# Designing a nanobody against a VRR-NUC domain-containing protein

Target, a VRR-NUC domain-containing protein: MKKEETSEKVFERELSKFVEESGGMAVKLLSQFIKGLPDRMFLLKSGIVVFVEFKSTGKKPTKIQSYIHAKIQALGFQVLVVDSVETYEEAKKIINHLLTMQKILYGR

Starting nanobody (both chains are numbered sequentially): EVQLQESGGGLVQAGGSLRLSCAASGSISSSFLAGWYRQAPGKQREVVAVILTGGRIMYVDSVKGRFTISRDNAKNTVYLQMNSLKPEDTAVYYCNVIDFSGRPSLEWGKGTLVTVSS

Co-folded model of the target and the binder:
Amino acid sequence: MKKEETSEKVFERELSKFVEESGGMAVKLLSQFIKGLPDRMFLLKSGIVVFVEFKSTGKKPTKIQSYIHAKIQALGFQVLVVDSVETYEEAKKIINHLLTMQKILYGR
Amino acid sequence: EVQLQESGGGLVQAGGSLRLSCAASGSISSSFLAGWYRQAPGKQREVVAVILTGGRIMYVDSVKGRFTISRDNAKNTVYLQMNSLKPEDTAVYYCNVIDFSGRPSLEWGKGTLVTVSS
């Protein structure tokens, strides 16, 4: 009876919680004017920005999403796609690494 | 999967220079975050230098002005030019690469030893 949430909603909630508990901000991206934005923008200390697109297992970014992701990457920002337990765990490992790195570089 | 090949370590006299290279092989995008880390005997591994996907560079204070990180995106290679080496720079140096495109991955090299003699 407790399987009404999609895997993408679970991944989005849990990763956002992890980021916020670590002192970052998890911003949901909503725009009436730009289609294909990633679901979340994670703002980490030291000015590090990671965009994340969450997909249900077996789904891929749409054509417009892929186009927008490529534009964001061409500007020098990071975009992750989380579409499975494996990619979720890797994304969490990456974000934790970035948070640890900034503590050492900035001494805070 | 990405594999990292480090090279350029060795023994050098204080005041000397070394250039470390880290070549990434396998499936990697041209958009990656890379860094050099080091671990001295009895100490924790620490970040030395990082280059972000957008080209922003950060250094730990102890190496500023002496070390330069760079990358060649066409060759998927990251460099660390180390000048004015001091005995306290003696450590195993590790390369780290984060590839954000496609399936995200975080990879470490096996390390290359740098020894700086007095």
């Amino acid at each position: 009876m407790k399987k009404e949430e999609t895997s993408e909603k679970v991944f989005e909630r849990e990763l956002s919680k992890f980021v916020e508990e670590s002192g970052g901000m998890a911003v949901k991206l909503l725009s009436q004017f730009i289609k294909g934005l990633p679901d979340r923008m994670f703002l980490l200390k030291s000015g590090i920005v990671v965009f994340v697109e969450f997909k249900s297992t077996g789904k891929k970014p749409t054509k417009i999403q892929s186009y927008i992701h490529a534009k964001i990457q061409a500007l020098g920002f990071q975009v992750l796609v989380v579409d499975s337990v494996e990619t979720y765990e890797e994304a969490k490992k990456i974000i934790n690494h970035l948070l640890t790195m900034q503590k050492i570089l900035y001494g805070r | 999967e990405v594999q990292l090949q480090e090279s350029g370590g060795g023994l050098v006299q204080a005041g000397g220079s070394l250039r470390l290279s880290c070549a990434a092989s396998g499936s990697i995008s041209s958009s990656f975050l890379a860094g050099w880390y080091r671990q001295a005997p009895g100490k924790q591994r620490e970040v030395v230098a990082v280059i972000l996907t957008g080209g922003r560079i950060m250094y730990v204070d102890s190496v500023k002005g002496r070390f330069t990180i760079s990358r060649d995106n066409a060759k998927n290679t990251v460099y660390l030019q180390m000048n004015s080496l001091k005995p306290e720079d003696t450590a195993v140096y590790y390369c780290n690469v984060i590839d954000f495109s496609g399936r995200p991955s975080l990879e470490w090299g096996k390390g290359t030893l740098v020894t700086v003699s007095s």

Every structure and outcome here comes from a model's prediction, not from an experiment.

1. Is the S101G/G102S variant a downgrade from the starting design? Prediction: no, an upgrade. In CDR3, S101 only grazes the target's Q73, whereas G101 forms backbone hydrogen bonds with the target's V79 and V81. S102 adds a contact with V81. Moving the flexible glycine may let the loop pair with this strand. Both mutations are kept.

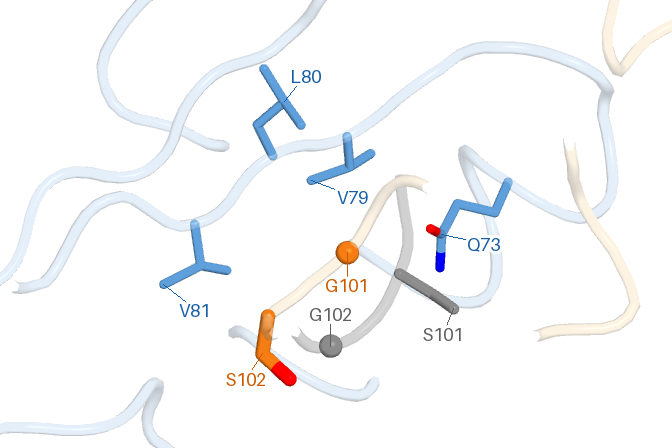
S101G/G102S near target Q73, V79, L80 and V81, with old side chains gray, new ones orange and target residues blue. Only one of the repeated predictions is pictured each time, with dashes for its possible hydrogen bonds; the description keeps to bonds found in a majority of the models.

2. How does L33I/L52Y/Y59E fare against the best design so far? Prediction: it fares better. In CDR1, I33 settles against the target's Q78. In CDR2, Y52 keeps leucine's contact with target I48, reaches M101 and Q102, and hydrogen-bonds to Q102, while E59 stays peripheral. Bonds to the target backbone at G76 and S46 disappear. Tyrosine's reach and hydroxyl plausibly help, though no mutation is isolated. All three are kept.

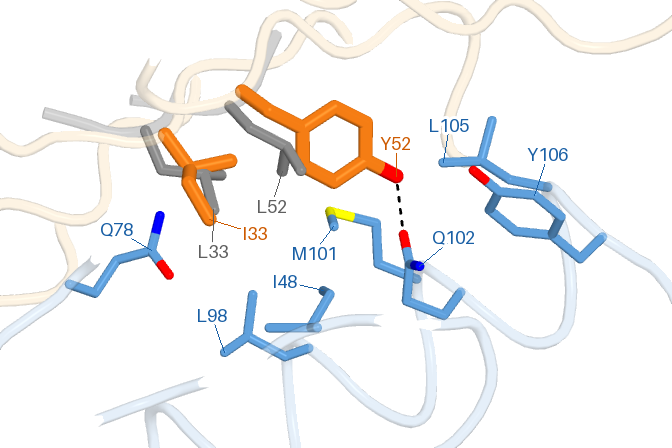
L52Y and L33I with target I48, Q78, M101, Q102 and nearby residues.

3. Where does T53L/E59I stand relative to the best design so far? Prediction: far behind. In CDR2, L53 touches the target's G76 and Q78 but lacks the hydroxyl that bonded to Q78. I59, like glutamate, hardly reaches target L105. The lost bond may matter, but either mutation could be responsible.

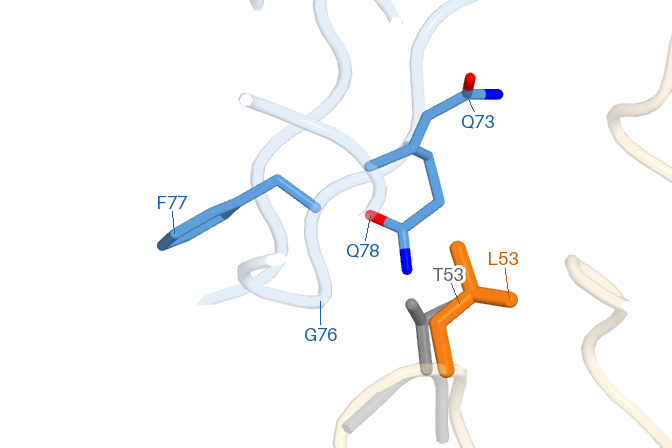
T53L beside target Q73, G76, F77 and Q78.

4. Does L106M damage binding? Prediction: it does; binding suffers. This CDR3 residue keeps its backbone bond to the target's E90 and its contact with H97, but trades I94 for K93. The binder's I98 also loses H97. Branched leucine probably fits this helix face better than flexible methionine.

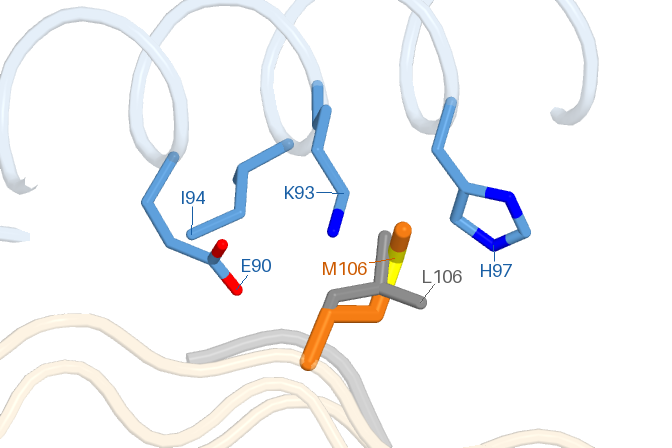
L106M against target E90, K93, I94 and H97.

5. How does S30R/I33L bind compared with the best design so far? Prediction: more weakly. Neither serine nor arginine at CDR1 position 30 holds a steady contact. Restoring L33 gives up the target's Q78 for glancing contacts with L98 and M101, and the binder's R103 loses its salt bridge to target E86. This hints that isoleucine fits better, although S30R may contribute.

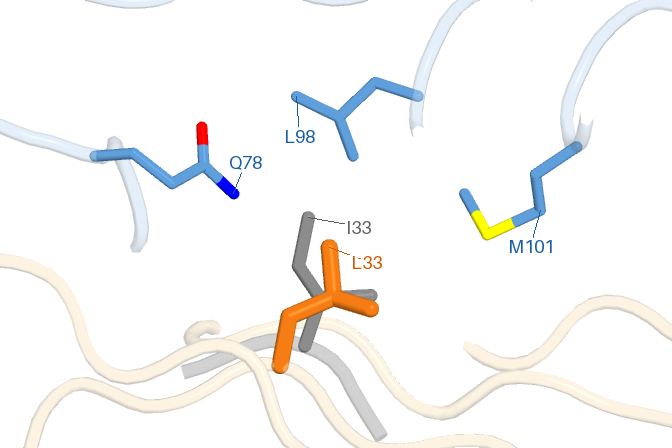
I33L near target Q78, L98 and M101.

6. Is V50T/R103K affinity-enhancing, affinity-reducing or neutral? Prediction: strongly affinity-reducing. In CDR2, V50 rests against the target's M101 and L105, while T50 keeps only M101. In CDR3, K103 retains the positive charge but not the salt bridge to target E86. This pair alone cannot show which loss matters more.

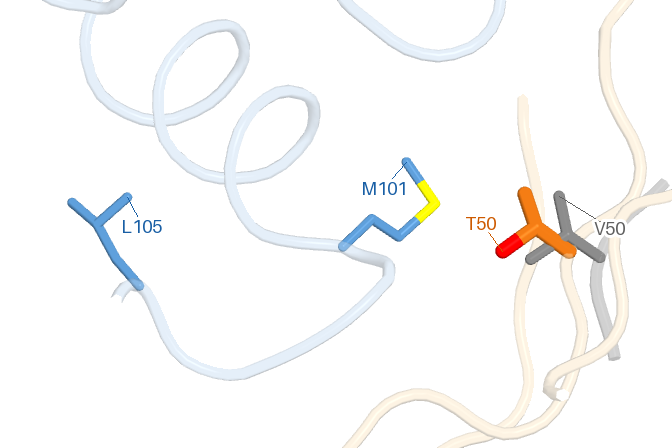
V50T, from the V50T/R103K variant, beside target M101 and L105.

7. Is V50T alone a downgrade from the best design so far? Prediction: yes, a large one. The contact with target L105 is again lost. Threonine is about the size of valine but replaces a methyl with a hydroxyl, which probably suits this hydrophobic patch poorly. V50T is enough for a large drop, so the cost of R103K remains unknown.

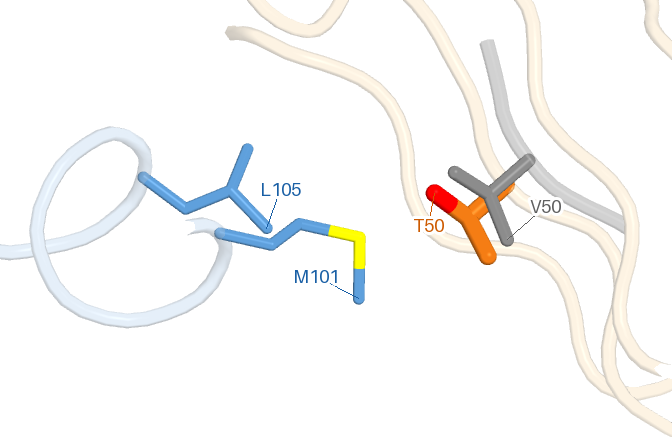
V50T alone beside target M101 and L105.

8. How does P104K fare against the best design so far? Prediction: much worse. In CDR3, P104 lies against the target's L80 and T87, whereas lysine merely brushes E90. The binder's R103 loses its salt bridge, and its V50 and Y52 also lose contacts. Proline's rigid ring may hold the loop in a shape that the wider interface depends on.

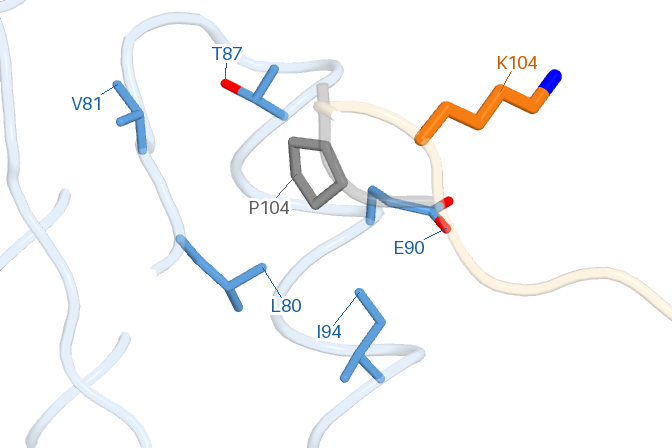
P104K near target L80, V81, T87, E90 and I94.

9. Where does P104L/S105N stand relative to the best design so far? Prediction: far behind. These CDR3 mutations remove the proline and a serine that skims the target's E90 and I94. The variant cannot be placed reliably on the target, so its contacts are unknown. Losing proline's constraint is a plausible cause, but S105N may share the blame.

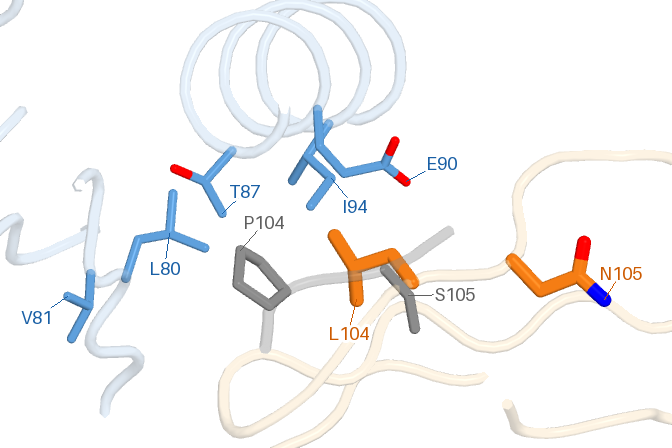
P104L/S105N laid onto the earlier design's pose, near target L80, V81, T87, E90 and I94.

10. Does V50S damage binding? Prediction: it does, severely. Like threonine, serine keeps the target's M101 and loses L105. The binder's Y52 and R103 also lose their bonds to target Q102 and E86, and new contacts elsewhere do not compensate. Both polar replacements suggest that position 50 needs a hydrophobic side chain.

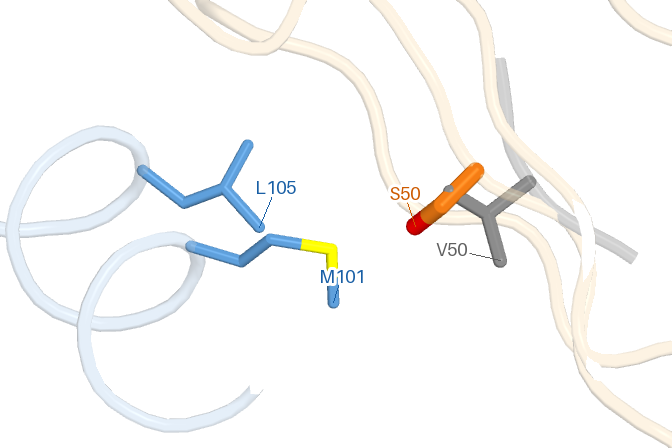
V50S beside target M101 and L105.

11. How does N96T bind compared with the best design so far? Prediction: far more weakly. At the base of CDR3, N96 hydrogen-bonds to the target's H97. Threonine scarcely reaches it, and the binder's L106 loses target I94. Polarity alone seems insufficient, and asparagine's longer reach probably matters.

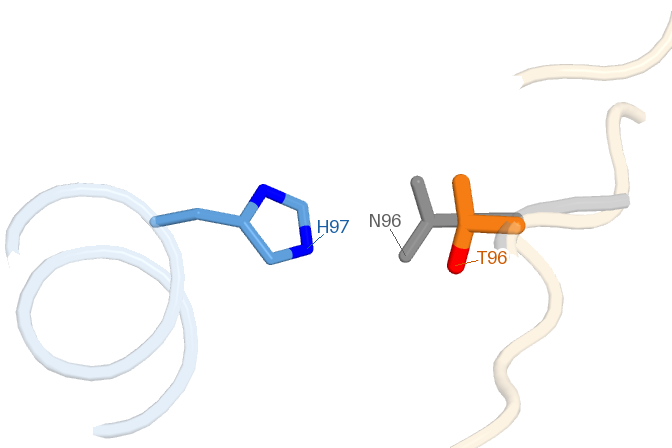
N96T next to target H97.

12. Is Y52L/F100L affinity-enhancing, affinity-reducing or neutral? Prediction: strongly affinity-reducing. L52 gives up the target's M101 and Q102, including the hydrogen bond. In CDR3, L100 keeps target Q78 and L80 but loses I94. Each aromatic ring spans a strand and a helix, which the smaller leucines apparently cannot do, though their separate costs are unknown.

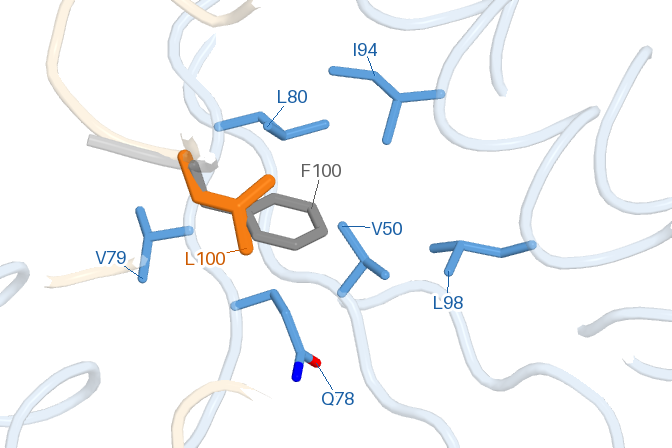
F100L among the target's V50, Q78, V79, L80, I94 and L98.

13. Is M58K a downgrade from the best design so far? Prediction: no, an upgrade. In CDR2, lysine lies against the target's L105 and Y106 just as methionine does, so the contacts do not explain the gain. Its hydrocarbon stem may preserve the packing while its charged tip favors water. M58K is kept.

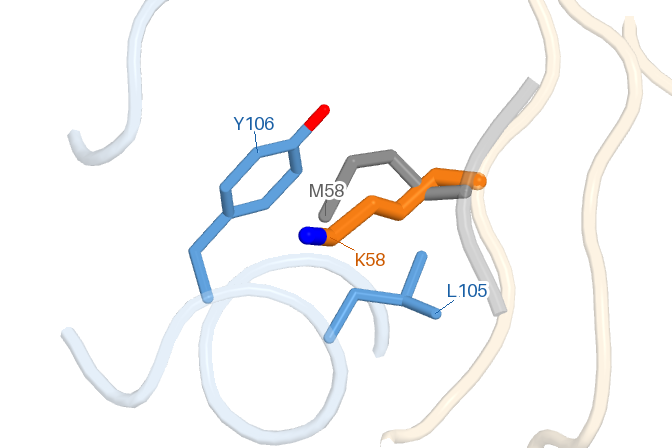
M58K against target L105 and Y106.

14. How does T53S/G54D/P104H fare against the new best design so far? Prediction: it fares worse. H104 goes beyond proline's contact with target L80 to reach V81, T87, E90 and I94, bonding to the backbone of V81 and T87. In CDR2, however, neither S53 nor D54 holds a steady contact, and the binder's Y52 loses target I48 and M101. Losses in one loop may outweigh gains in the other.

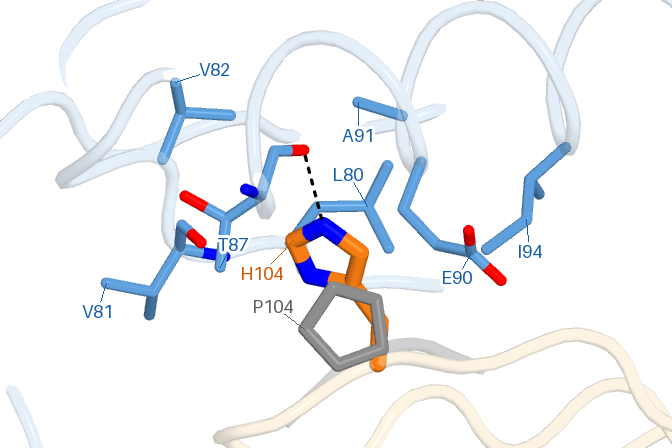
P104H, from the triple variant, with target L80, V81, T87, E90, I94 and nearby residues.

15. Where does G54D/E59Y stand relative to the best design so far? Prediction: far behind. Before and after, these CDR2 positions only graze the target's G76 and L105, respectively. The binder's R56 loses a hydrogen bond to target Y106, and its T53 shifts contacts. The mutated residues' own contacts do not explain the drop, though replacing glycine could strain the loop.

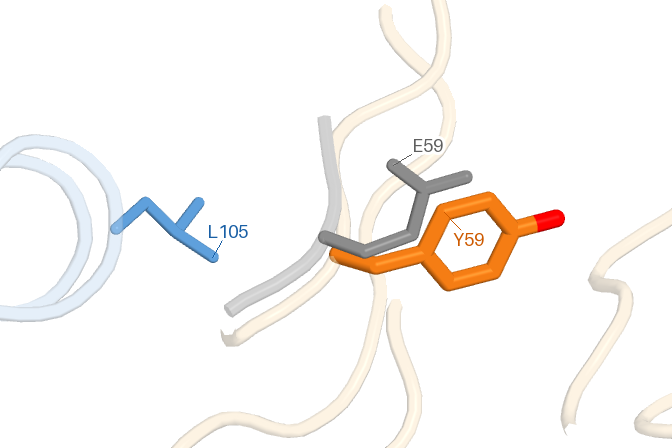
E59Y near target L105.

16. Does P104H alone damage binding? Prediction: it does; binding suffers. Histidine keeps the target's L80, adds T87, E90 and I94, and bonds to the T87 backbone. More contacts are evidently not enough. As with lysine and leucine, the cost may lie in losing proline's control of loop shape.

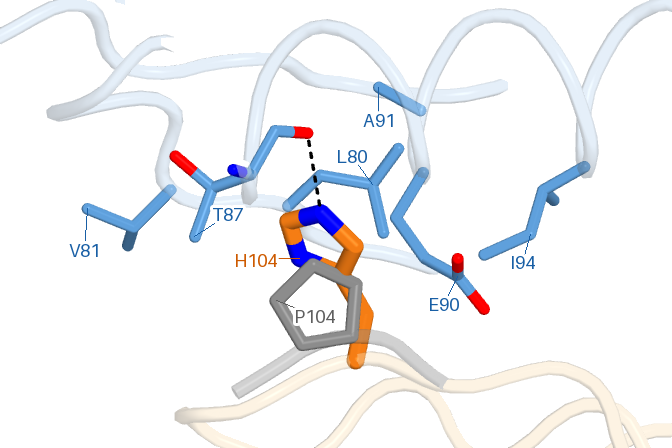
P104H alone with target L80, T87, E90, I94 and nearby residues.

17. How does T53S/P104H bind compared with the best design so far? Prediction: far more weakly. S53 bonds to the target's G76 backbone instead of Q78. H104 now only skims target E90, and the binder's L106 loses its bond to that residue. T53S appears to add to the cost of P104H, but the milder drop with G54D also present suggests that these effects depend on one another.

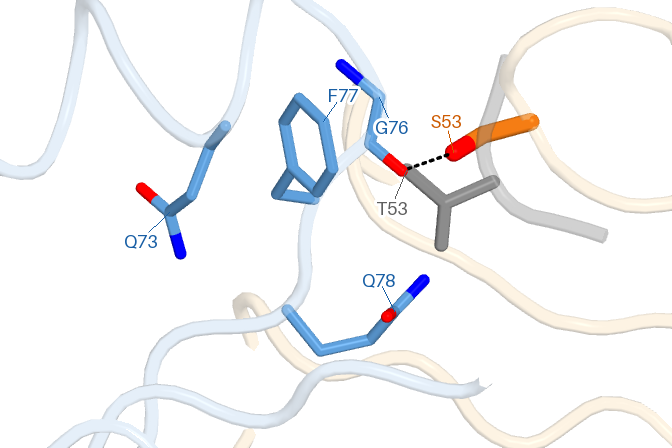
T53S beside target Q73, G76, F77 and Q78.

The best design overall is variant 13, which carries L33I/L52Y/M58K/Y59E/S101G/G102S. It is predicted to bind far better than the starting design, with a confidently modelled interface.

Final sequence: EVQLQESGGGLVQAGGSLRLSCAASGSISSSFIAGWYRQAPGKQREVVAVIYTGGRIKEVDSVKGRFTISRDNAKNTVYLQMNSLKPEDTAVYYCNVIDFGSRPSLEWGKGTLVTVSS

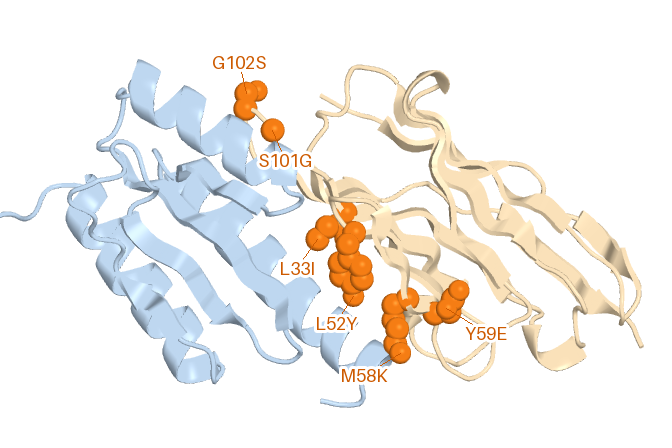
The final complex, with the target pale blue, the binder pale orange and side chains that differ from the start as orange spheres.

The predictions favor a binder that covers both the target's long final helix and the strand from Q78 to V81. The target's M101 and L105 call for hydrophobic partners, here the binder's V47 and V50. Target H97 takes hydrogen bonds from N96 and framework Y37, with I98, L106 and W108 gathered around it. The aromatic Y52 and F100 bridge strands and helix, and lysine is preferred to methionine at binder position 58.

Along the strand, the favored design sets I33 and the hydroxyl of T53 against target Q78. Its CDR3 combines G101 and S102 with a rigid P104, while R103 pairs with target E86.

The predictions argue against polar residues at binder position 50, a shorter side chain at 96, methionine at 106 and replacing P104, even when the replacement touches more of the target. Shrinking the two aromatics or changing T53 or G54 is also disfavored, though that evidence comes only from combined mutations.